Scientist: What is the starting design, and how does it sit on its target?

Colleague: It is a 76-residue helical minibinder against Ten1, a CST complex subunit from Dothideomycetes. Its first and third helices lie across a target helix, nearby strands and the N-terminal loop. All structures and binding effects here are computed estimates, with no experiment behind them.

Scientist: The target sequence is: MSGPVPSNLVLLGDLGKCAPGTKVRFLGCVEEYVIKTGTLRLKHDFSASSAPVVANVDIEHVLERVKRSDLELGTWLNVIGHVEHRPEKGVFIQAVAIWDAGNVDLKAYEKAVEKRKEVG

The binder starts as: SDEEKDEKIIKLLRELQNLIIKFVLNPTPERKEKVKELIKILKEKGAKSTSKYAPVITERLVDLEDWFESVVKSKQ

Computed backbone of the complex, before any changes:
Amino acid sequence: MSGPVPSNLVLLGDLGKCAPGTKVRFLGCVEEYVIKTGTLRLKHDFSASSAPVVANVDIEHVLERVKRSDLELGTWLNVIGHVEHRPEKGVFIQAVAIWDAGNVDLKAYEKAVEKRKEVG
Amino acid sequence: SDEEKDEKIIKLLRELQNLIIKFVLNPTPERKEKVKELIKILKEKGAKSTSKYAPVITERLVDLEDWFESVVKSKQ
Repeated sequence: MSGPVPSNLVLLGDLGKCAPGTKVRFLGCVEEYVIKTGTLRLKHDFSASSAPVVANVDIEHVLERVKRSDLELGTWLNVIGHVEHRPEKGVFIQAVAIWDAGNVDLKAYEKAVEKRKEVG
Repeated sequence: SDEEKDEKIIKLLRELQNLIIKFVLNPTPERKEKVKELIKILKEKGAKSTSKYAPVITERLVDLEDWFESVVKSKQ
């Protein structure tokens, strides 16, 4: 009865399409960590899409479970969290979990996520 | 130590994601069995974890298993 609910696997660039409260999982690369607010700024979509999309991930509630190496610039992270839309600040994610994705094949990951969208 | 055990579990979760990606892109019986075996191992290790990372392990495993199962069902 009390297990976690599966998240919606999305590309970071599509987070803006998610309704507030949606539980999501996505991959992103650390661009900045804002110590003052406990916010990680992550990016992923470097392709020919329009403007670069940055996700603002609030890690305050999970900070005790985050390793310092996870916050280093250029680290690729898996993020599970809930979408929150903040006026004028864009898409924020209230983190449930983050962890280092290691040496994930980014091109393969993107293709696999896109293939799931076709199925579902 | 608890930290060493957690690092091993986290490393296995990263490997599971990589295996699932490969399975999604080319769903062979060999890849299917490798993913199933690793999920079983991680469920066993996760059930024994008492660290502060246990909730992260559970959240991650649920999501990865869901992804794997969706692919298995789509191929029936």

Taking that binder as the baseline, what about editing its glutamate 7 to glutamine, isoleucine 21 to glutamate and aspartate 63 to tyrosine?

Colleague: In the first helix, Glu7 pairs with target Lys67, and Ile21 rests on target Ala108, Tyr109 and Ala112. In the third, Asp63 hydrogen-bonds to target Ser7 and forms a salt bridge with Arg25. The calculation strongly disfavors this variant and finds no reliable pose. Putting charge on a hydrophobic patch while removing two salt bridges could explain that.

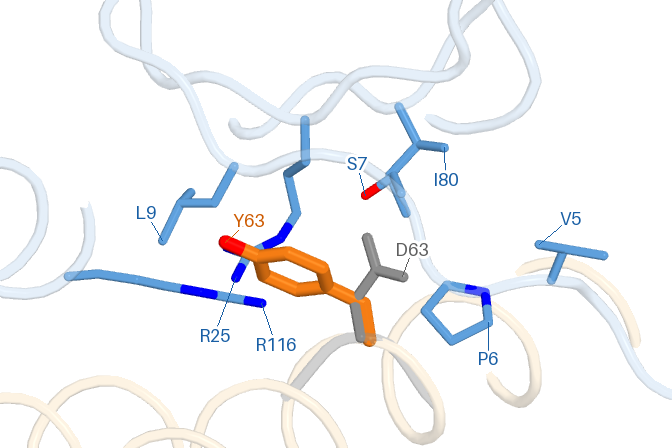
Aspartate 63 to tyrosine, overlaid on the baseline pose near target Ser7 and Arg25, with the old side chain gray, the new one orange and target residues blue. Only one of the repeated predictions is pictured each time, with dashes for its possible hydrogen bonds; some don't hold up in repeat predictions, and the text doesn't count them.

Scientist: And asparagine 18 to serine, isoleucine 21 to tyrosine and glutamate 59 to glutamine?

Colleague: Asn18 grazes target Val104, Ile21 covers that patch, and Glu59 touches target Pro4 and Val96 while pairing with Lys23. Binding is much less likely, by the model, with no dependable placement. Tyrosine may be too bulky there, though the other edits could contribute.

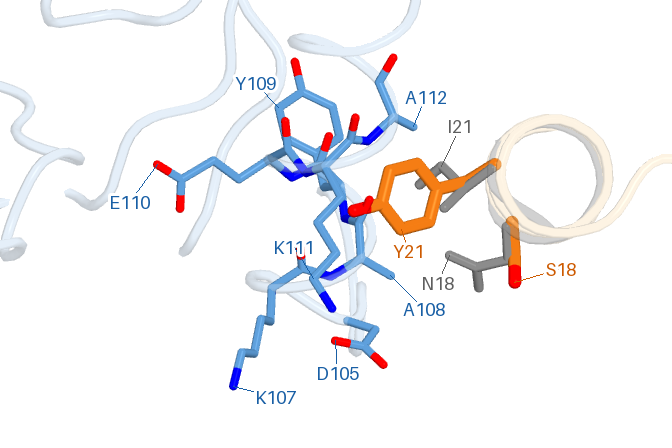
Isoleucine 21 to tyrosine and asparagine 18 to serine, overlaid on the baseline pose near target Ala108, Tyr109 and Ala112.

Scientist: How about isoleucine 21 to tryptophan with serine 74 to valine?

Colleague: Ile21 faces the target's two alanines, and Ser74, late in the third helix, brushes target Val119. The pair is heavily disfavored, and its pose is uncertain. A large ring plausibly holds the helices apart.

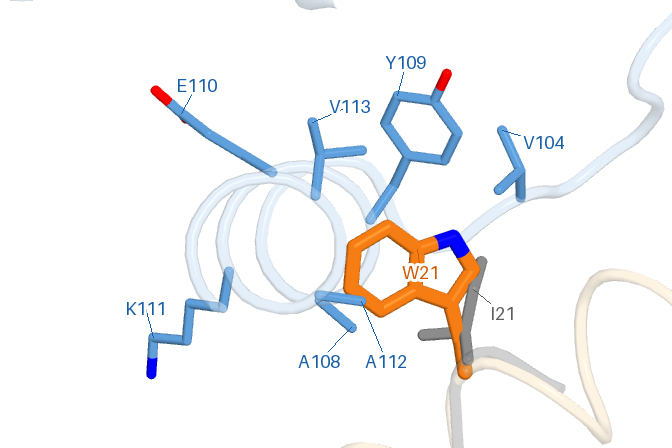
Isoleucine 21 to tryptophan, overlaid on the baseline pose beside target Ala108, Tyr109 and Ala112.

Scientist: What about leucine 25 to tyrosine and aspartate 63 to threonine?

Colleague: Leu25 lies against target Ala108, Lys111 and Ala112, while Asp63 links target Ser7 and Arg25. The model makes binding far less likely and cannot settle on a pose. Threonine cannot supply the salt bridge, and tyrosine may crowd the target helix.

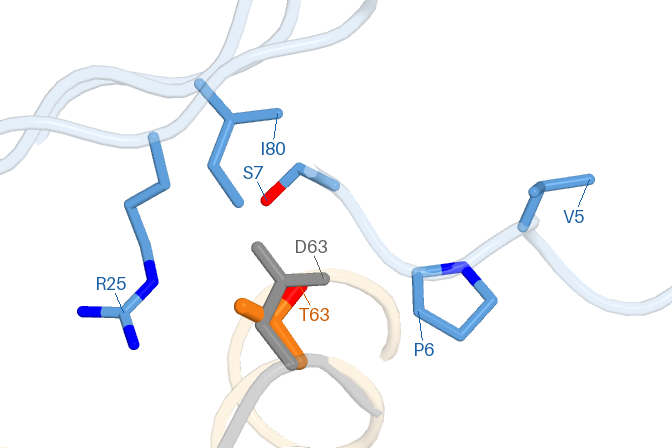
Aspartate 63 to threonine, overlaid on the baseline pose near target Ser7 and Arg25.

Scientist: Suppose we edit arginine 14 to phenylalanine, leucine 25 to isoleucine and aspartate 63 to proline?

Colleague: Arg14 contacts target Asp100 and Ala101, Leu25 the target helix, and Asp63 its two polar partners. This is strongly disfavored, with no trustworthy pose. Proline removes the charge and probably distorts the third helix, so we learn little about the milder isoleucine edit.

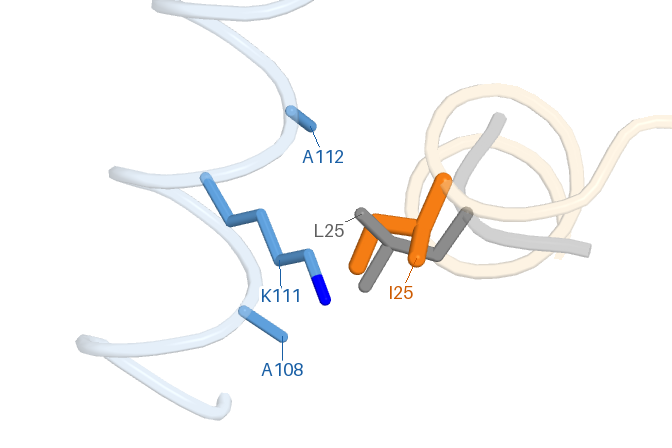
Leucine 25 to isoleucine beside target Ala108, Lys111 and Ala112.

Scientist: And valine 56 to threonine with serine 70 to valine?

Colleague: Both are in the third helix, Val56 on target Ala97 and Ser70 just reaching target Arg116. The calculation favors this variant, which becomes the baseline. Thr56 keeps its contact, and Val70 packs against target Arg116 and Val119. Binder Trp67 gains target Val113, and binder Arg60 no longer has its charge close to target Arg25. Fuller nonpolar packing may help, though neither edit is tested alone.

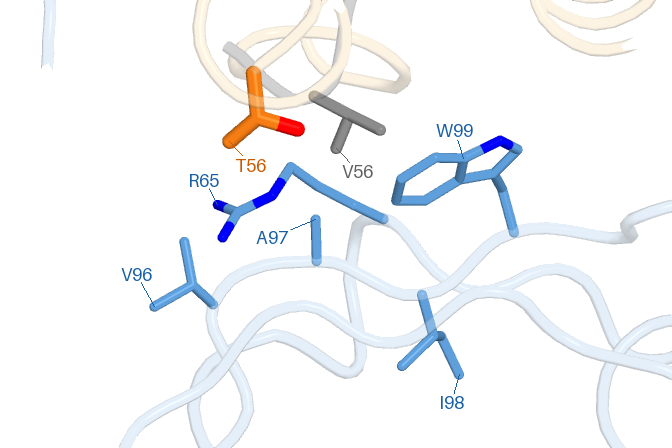
Valine 56 to threonine near target Ala97 and Trp99.

Scientist: What about valine 24 to arginine, glutamate 59 to aspartate and arginine 60 to glutamate?

Colleague: Val24 touches target Ala112 and Lys115, and Glu59 pairs with target Lys23. Arg60 lies on target Ala97 and Trp99, its backbone bonding to Arg25. By the model, this is much less likely to bind. Arg24 adds a bond to the target Lys115 backbone, and Asp59 keeps its salt bridge but loses packing. Glu60 pairs with target Arg25 while binder Asp63 loses that pairing, so the acids may compete.

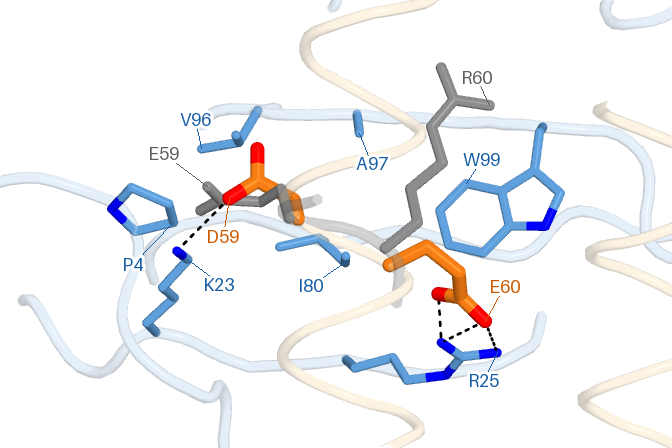
Glutamate 59 to aspartate and arginine 60 to glutamate near target Lys23, Arg25 and Trp99.

Scientist: How do glutamate 59 to arginine and aspartate 63 to glutamate fare?

Colleague: The original acids pair with target Lys23 and Arg25, respectively. The calculation strongly disfavors the variant, leaving its placement unresolved. Arginine may be repelled by these positive neighbors, and glutamate's extra length could also matter.

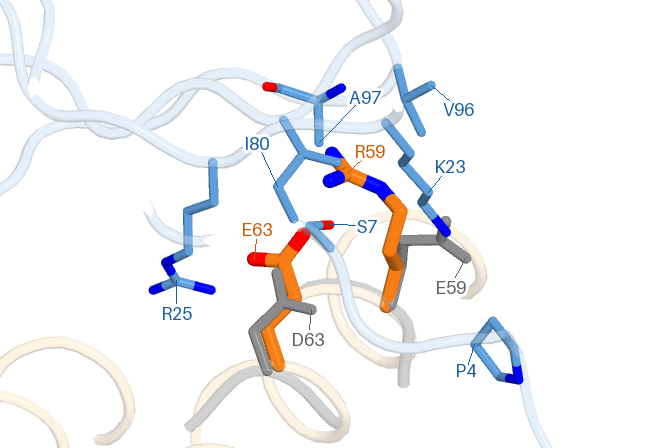
Aspartate 63 to glutamate and glutamate 59 to arginine, overlaid on the baseline pose near target Ser7, Lys23 and Arg25.

Scientist: And leucine 25 to glutamate, lysine 52 to arginine and aspartate 63 to arginine?

Colleague: Leu25 covers target alanines, Lys52 in a binder loop skims target Arg65, and Asp63 pairs with target Arg25. Predicted binding is far less likely, and no convincing pose emerges. Likely causes are arginine facing arginine and charge replacing hydrophobic packing.

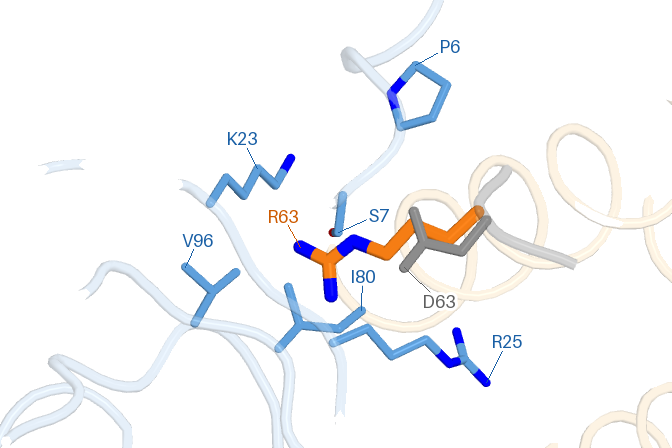
Aspartate 63 to arginine, overlaid on the baseline pose near target Ser7 and Arg25.

Scientist: What about proline 55 to serine, glutamate 59 to aspartate and arginine 60 to alanine?

Colleague: Pro55 has no lasting target contact, Glu59 reaches target Pro4, Val96 and Lys23, and Arg60 lies over target Ala97 and Trp99. This variant is more likely to bind, by the model, and all three edits carry forward. Ser55 and Asp59 touch the target only lightly, while Ala60 and binder Thr56 both pack on target Trp99. A small, neutral residue at 60 may let the helix settle without competing for target Arg25.

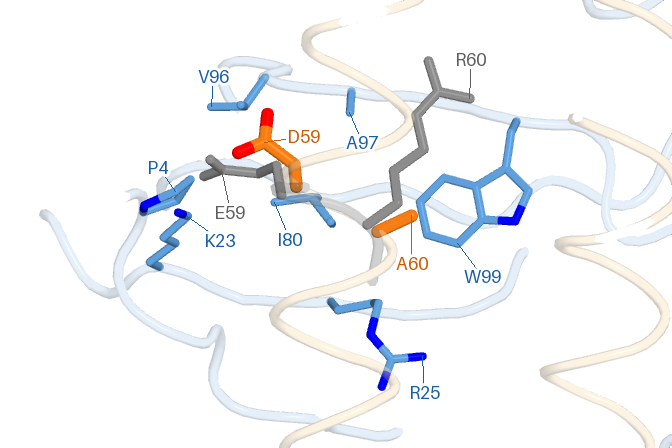
Glutamate 59 to aspartate and arginine 60 to alanine near target Lys23, Arg25 and Trp99.

Scientist: How about glutamine 17 to arginine with leucine 25 to methionine?

Colleague: In the first helix, Gln17 hydrogen-bonds to target Asn78, and Leu25 meets target Ala108, Lys111 and Ala112. The calculation disfavors the pair. Arg17 bonds instead to the backbone of target Ala101 and Asn103, Met25 loses target Ala108, and binder Trp67 loses target Tyr109. The new bonds may not repay the lost packing.

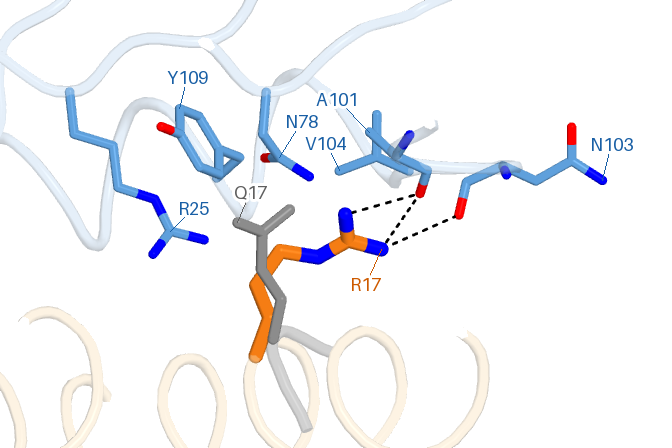
Glutamine 17 to arginine near target Asn78, Ala101 and Asn103.

Scientist: And isoleucine 10 to leucine, arginine 14 to glutamine and lysine 52 to arginine?

Colleague: Ile10 grazes target Trp99 and Asp100. Arg14 now has a salt bridge and a backbone bond to target Asp100, and Lys52 bonds to the target Glu64 backbone. The calculation favors these edits, making this the baseline. Both backbone bonds survive, Leu10 remains peripheral, and Gln14 adds target Gly102 but gives up the salt bridge. The contacts don't clearly explain the gain.

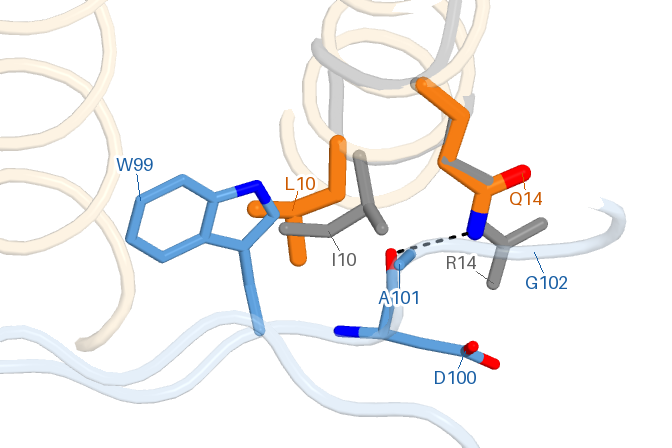
Arginine 14 to glutamine and isoleucine 10 to leucine beside target Trp99, Asp100 and Gly102.

Scientist: Suppose we edit isoleucine 21 to alanine, arginine 52 to proline and aspartate 63 to glutamate?

Colleague: Ile21 fills the hydrophobic patch, Arg52 holds the target Glu64 backbone, and Asp63 links target Ser7 and Arg25. Binding becomes less likely in the model. Glu63 preserves those links, but Ala21 hardly reaches target Ala112, and Pro52 loses the hydrogen bond. Those two losses are the likelier causes.

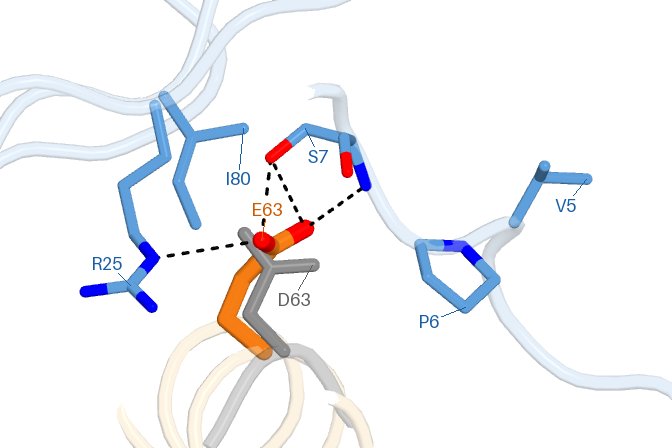
Aspartate 63 to glutamate beside target Ser7, Arg25 and Ile80.

Scientist: What about glutamate 7 to leucine, asparagine 18 to glutamine and aspartate 63 to leucine?

Colleague: Glu7 now only brushes target Lys67, Asn18 skims target Asn103 and Val104, and Asp63 retains its polar network. This variant is disfavored. Leu7 and Gln18 make firmer contacts, and Leu63 packs on target Arg25 and Ile80. But the salt bridge and target Ser7 bonds vanish, and binder Thr58 and Val62 leave target Pro4. That suggests the acid secures the target's N-terminal loop.

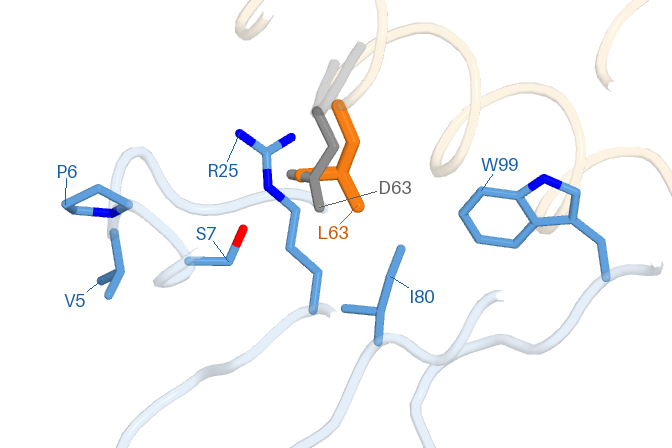
Aspartate 63 to leucine near target Ser7, Arg25 and Ile80.

Scientist: And asparagine 18 to serine with tyrosine 53 to glutamine?

Colleague: Asn18 is marginal to the interface, while Tyr53, early in the third helix, rests on target Arg65 and Lys67. The calculation shows no real preference, so the baseline stays. Ser18 loses contact, and Gln53 bonds to the target Arg65 backbone, perhaps offsetting the ring's lost packing.

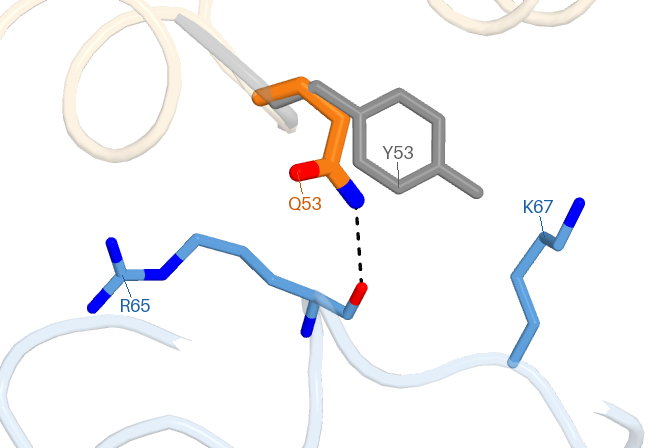
Tyrosine 53 to glutamine beside target Arg65 and Lys67.

Scientist: How about glutamine 14 to serine, tyrosine 53 to glutamate and threonine 56 to leucine?

Colleague: Gln14 lies along target Asp100 to Gly102, Tyr53 on target Arg65 and Lys67, and Thr56 on target Ala97 and Trp99. The model rates binding far less likely. Ser14 keeps only a bond to the target Ala101 backbone, Glu53 disengages despite positive neighbors, and Leu56 loses target Trp99. Binder Arg52 and Ser55 also lose hydrogen bonds, so several losses probably add up.

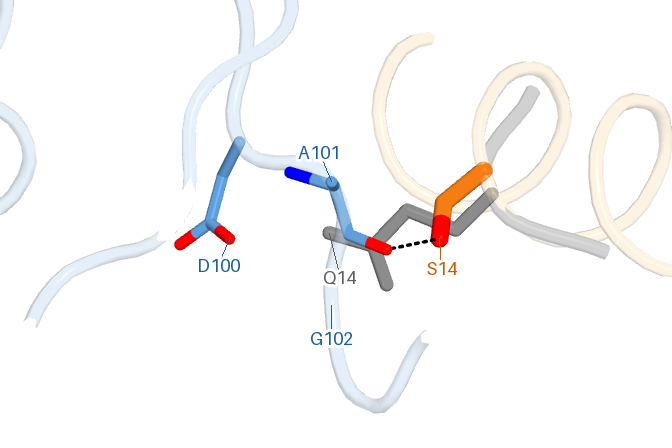
Glutamine 14 to serine beside target Asp100, Ala101 and Gly102.

Scientist: What about valine 24 to threonine, isoleucine 41 to lysine and threonine 50 to lysine?

Colleague: Val24 meets target Ala112 and Lys115. Ile41, in the second helix, and Thr50, in a loop, make no steady target contact. Predicted binding is about unchanged, and the baseline stands. Thr24 keeps both contacts, presumably because it has valine's shape, and neither lysine engages the target.

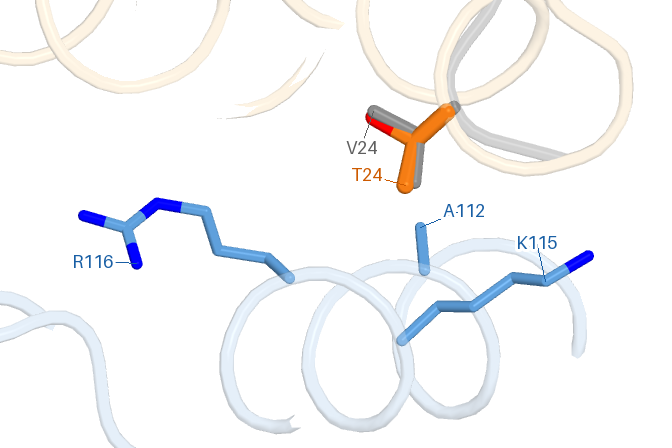
Valine 24 to threonine near target Ala112 and Lys115.

Scientist: And tyrosine 53 to glutamine with valine 62 to threonine?

Colleague: Tyr53 rests on target Arg65 and Lys67, and Val62 on target Pro4 and Pro6. The variant is neither favored nor disfavored, so it isn't kept. Gln53 again bonds to the target Arg65 backbone, and Thr62 retains both prolines, suggesting that a similar shape suffices.

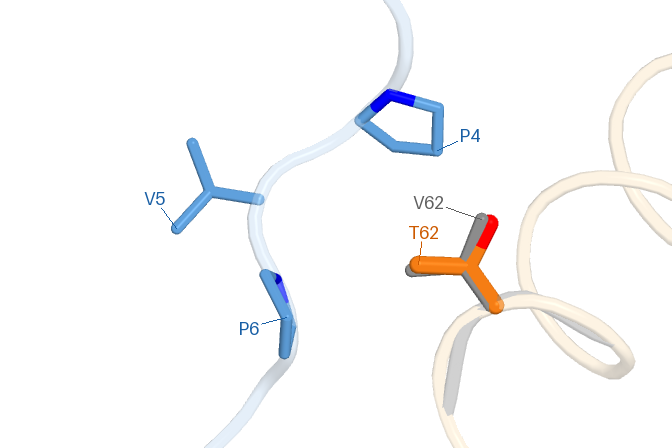
Valine 62 to threonine beside target Pro4 and Pro6.

Scientist: Which design comes out best overall?

Colleague: The current baseline, carrying Leu10, Gln14, Arg52, Ser55, Thr56, Asp59, Ala60 and Val70. It has a confidently modeled interface and is strongly favored over the start. Its sequence is: SDEEKDEKILKLLQELQNLIIKFVLNPTPERKEKVKELIKILKEKGAKSTSRYASTITDALVDLEDWFEVVVKSKQ

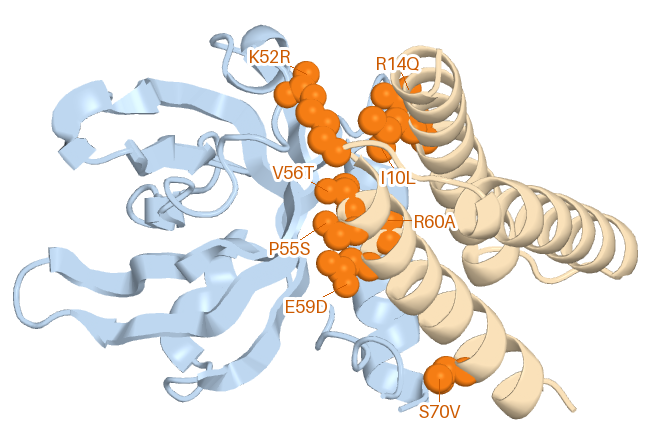
The final complex, with the target pale blue, the binder pale orange and side chains that differ from the start as orange spheres.

Scientist: So what does this target want from a binder?

Colleague: The predictions favor an acid at binder position 63, facing target Ser7 and Arg25, with aspartate the best supported. They favor medium aliphatic side chains at 21 and 25 against the target helix, alongside Trp67 and Val70. Small residues at 56 and 60 suit target Trp99, while Gln14 and Arg52 hydrogen-bond to target backbone. Threonine is tolerated at 24 and 62, and glutamine at 53.

Variants that put rings or charges at 21 or 25, shrink 21, remove the acid at 63 or add one at 60 are all disfavored. Because edits always come in groups, these preferences remain inferences, firmest at 21, 25 and 63, where the pattern repeats.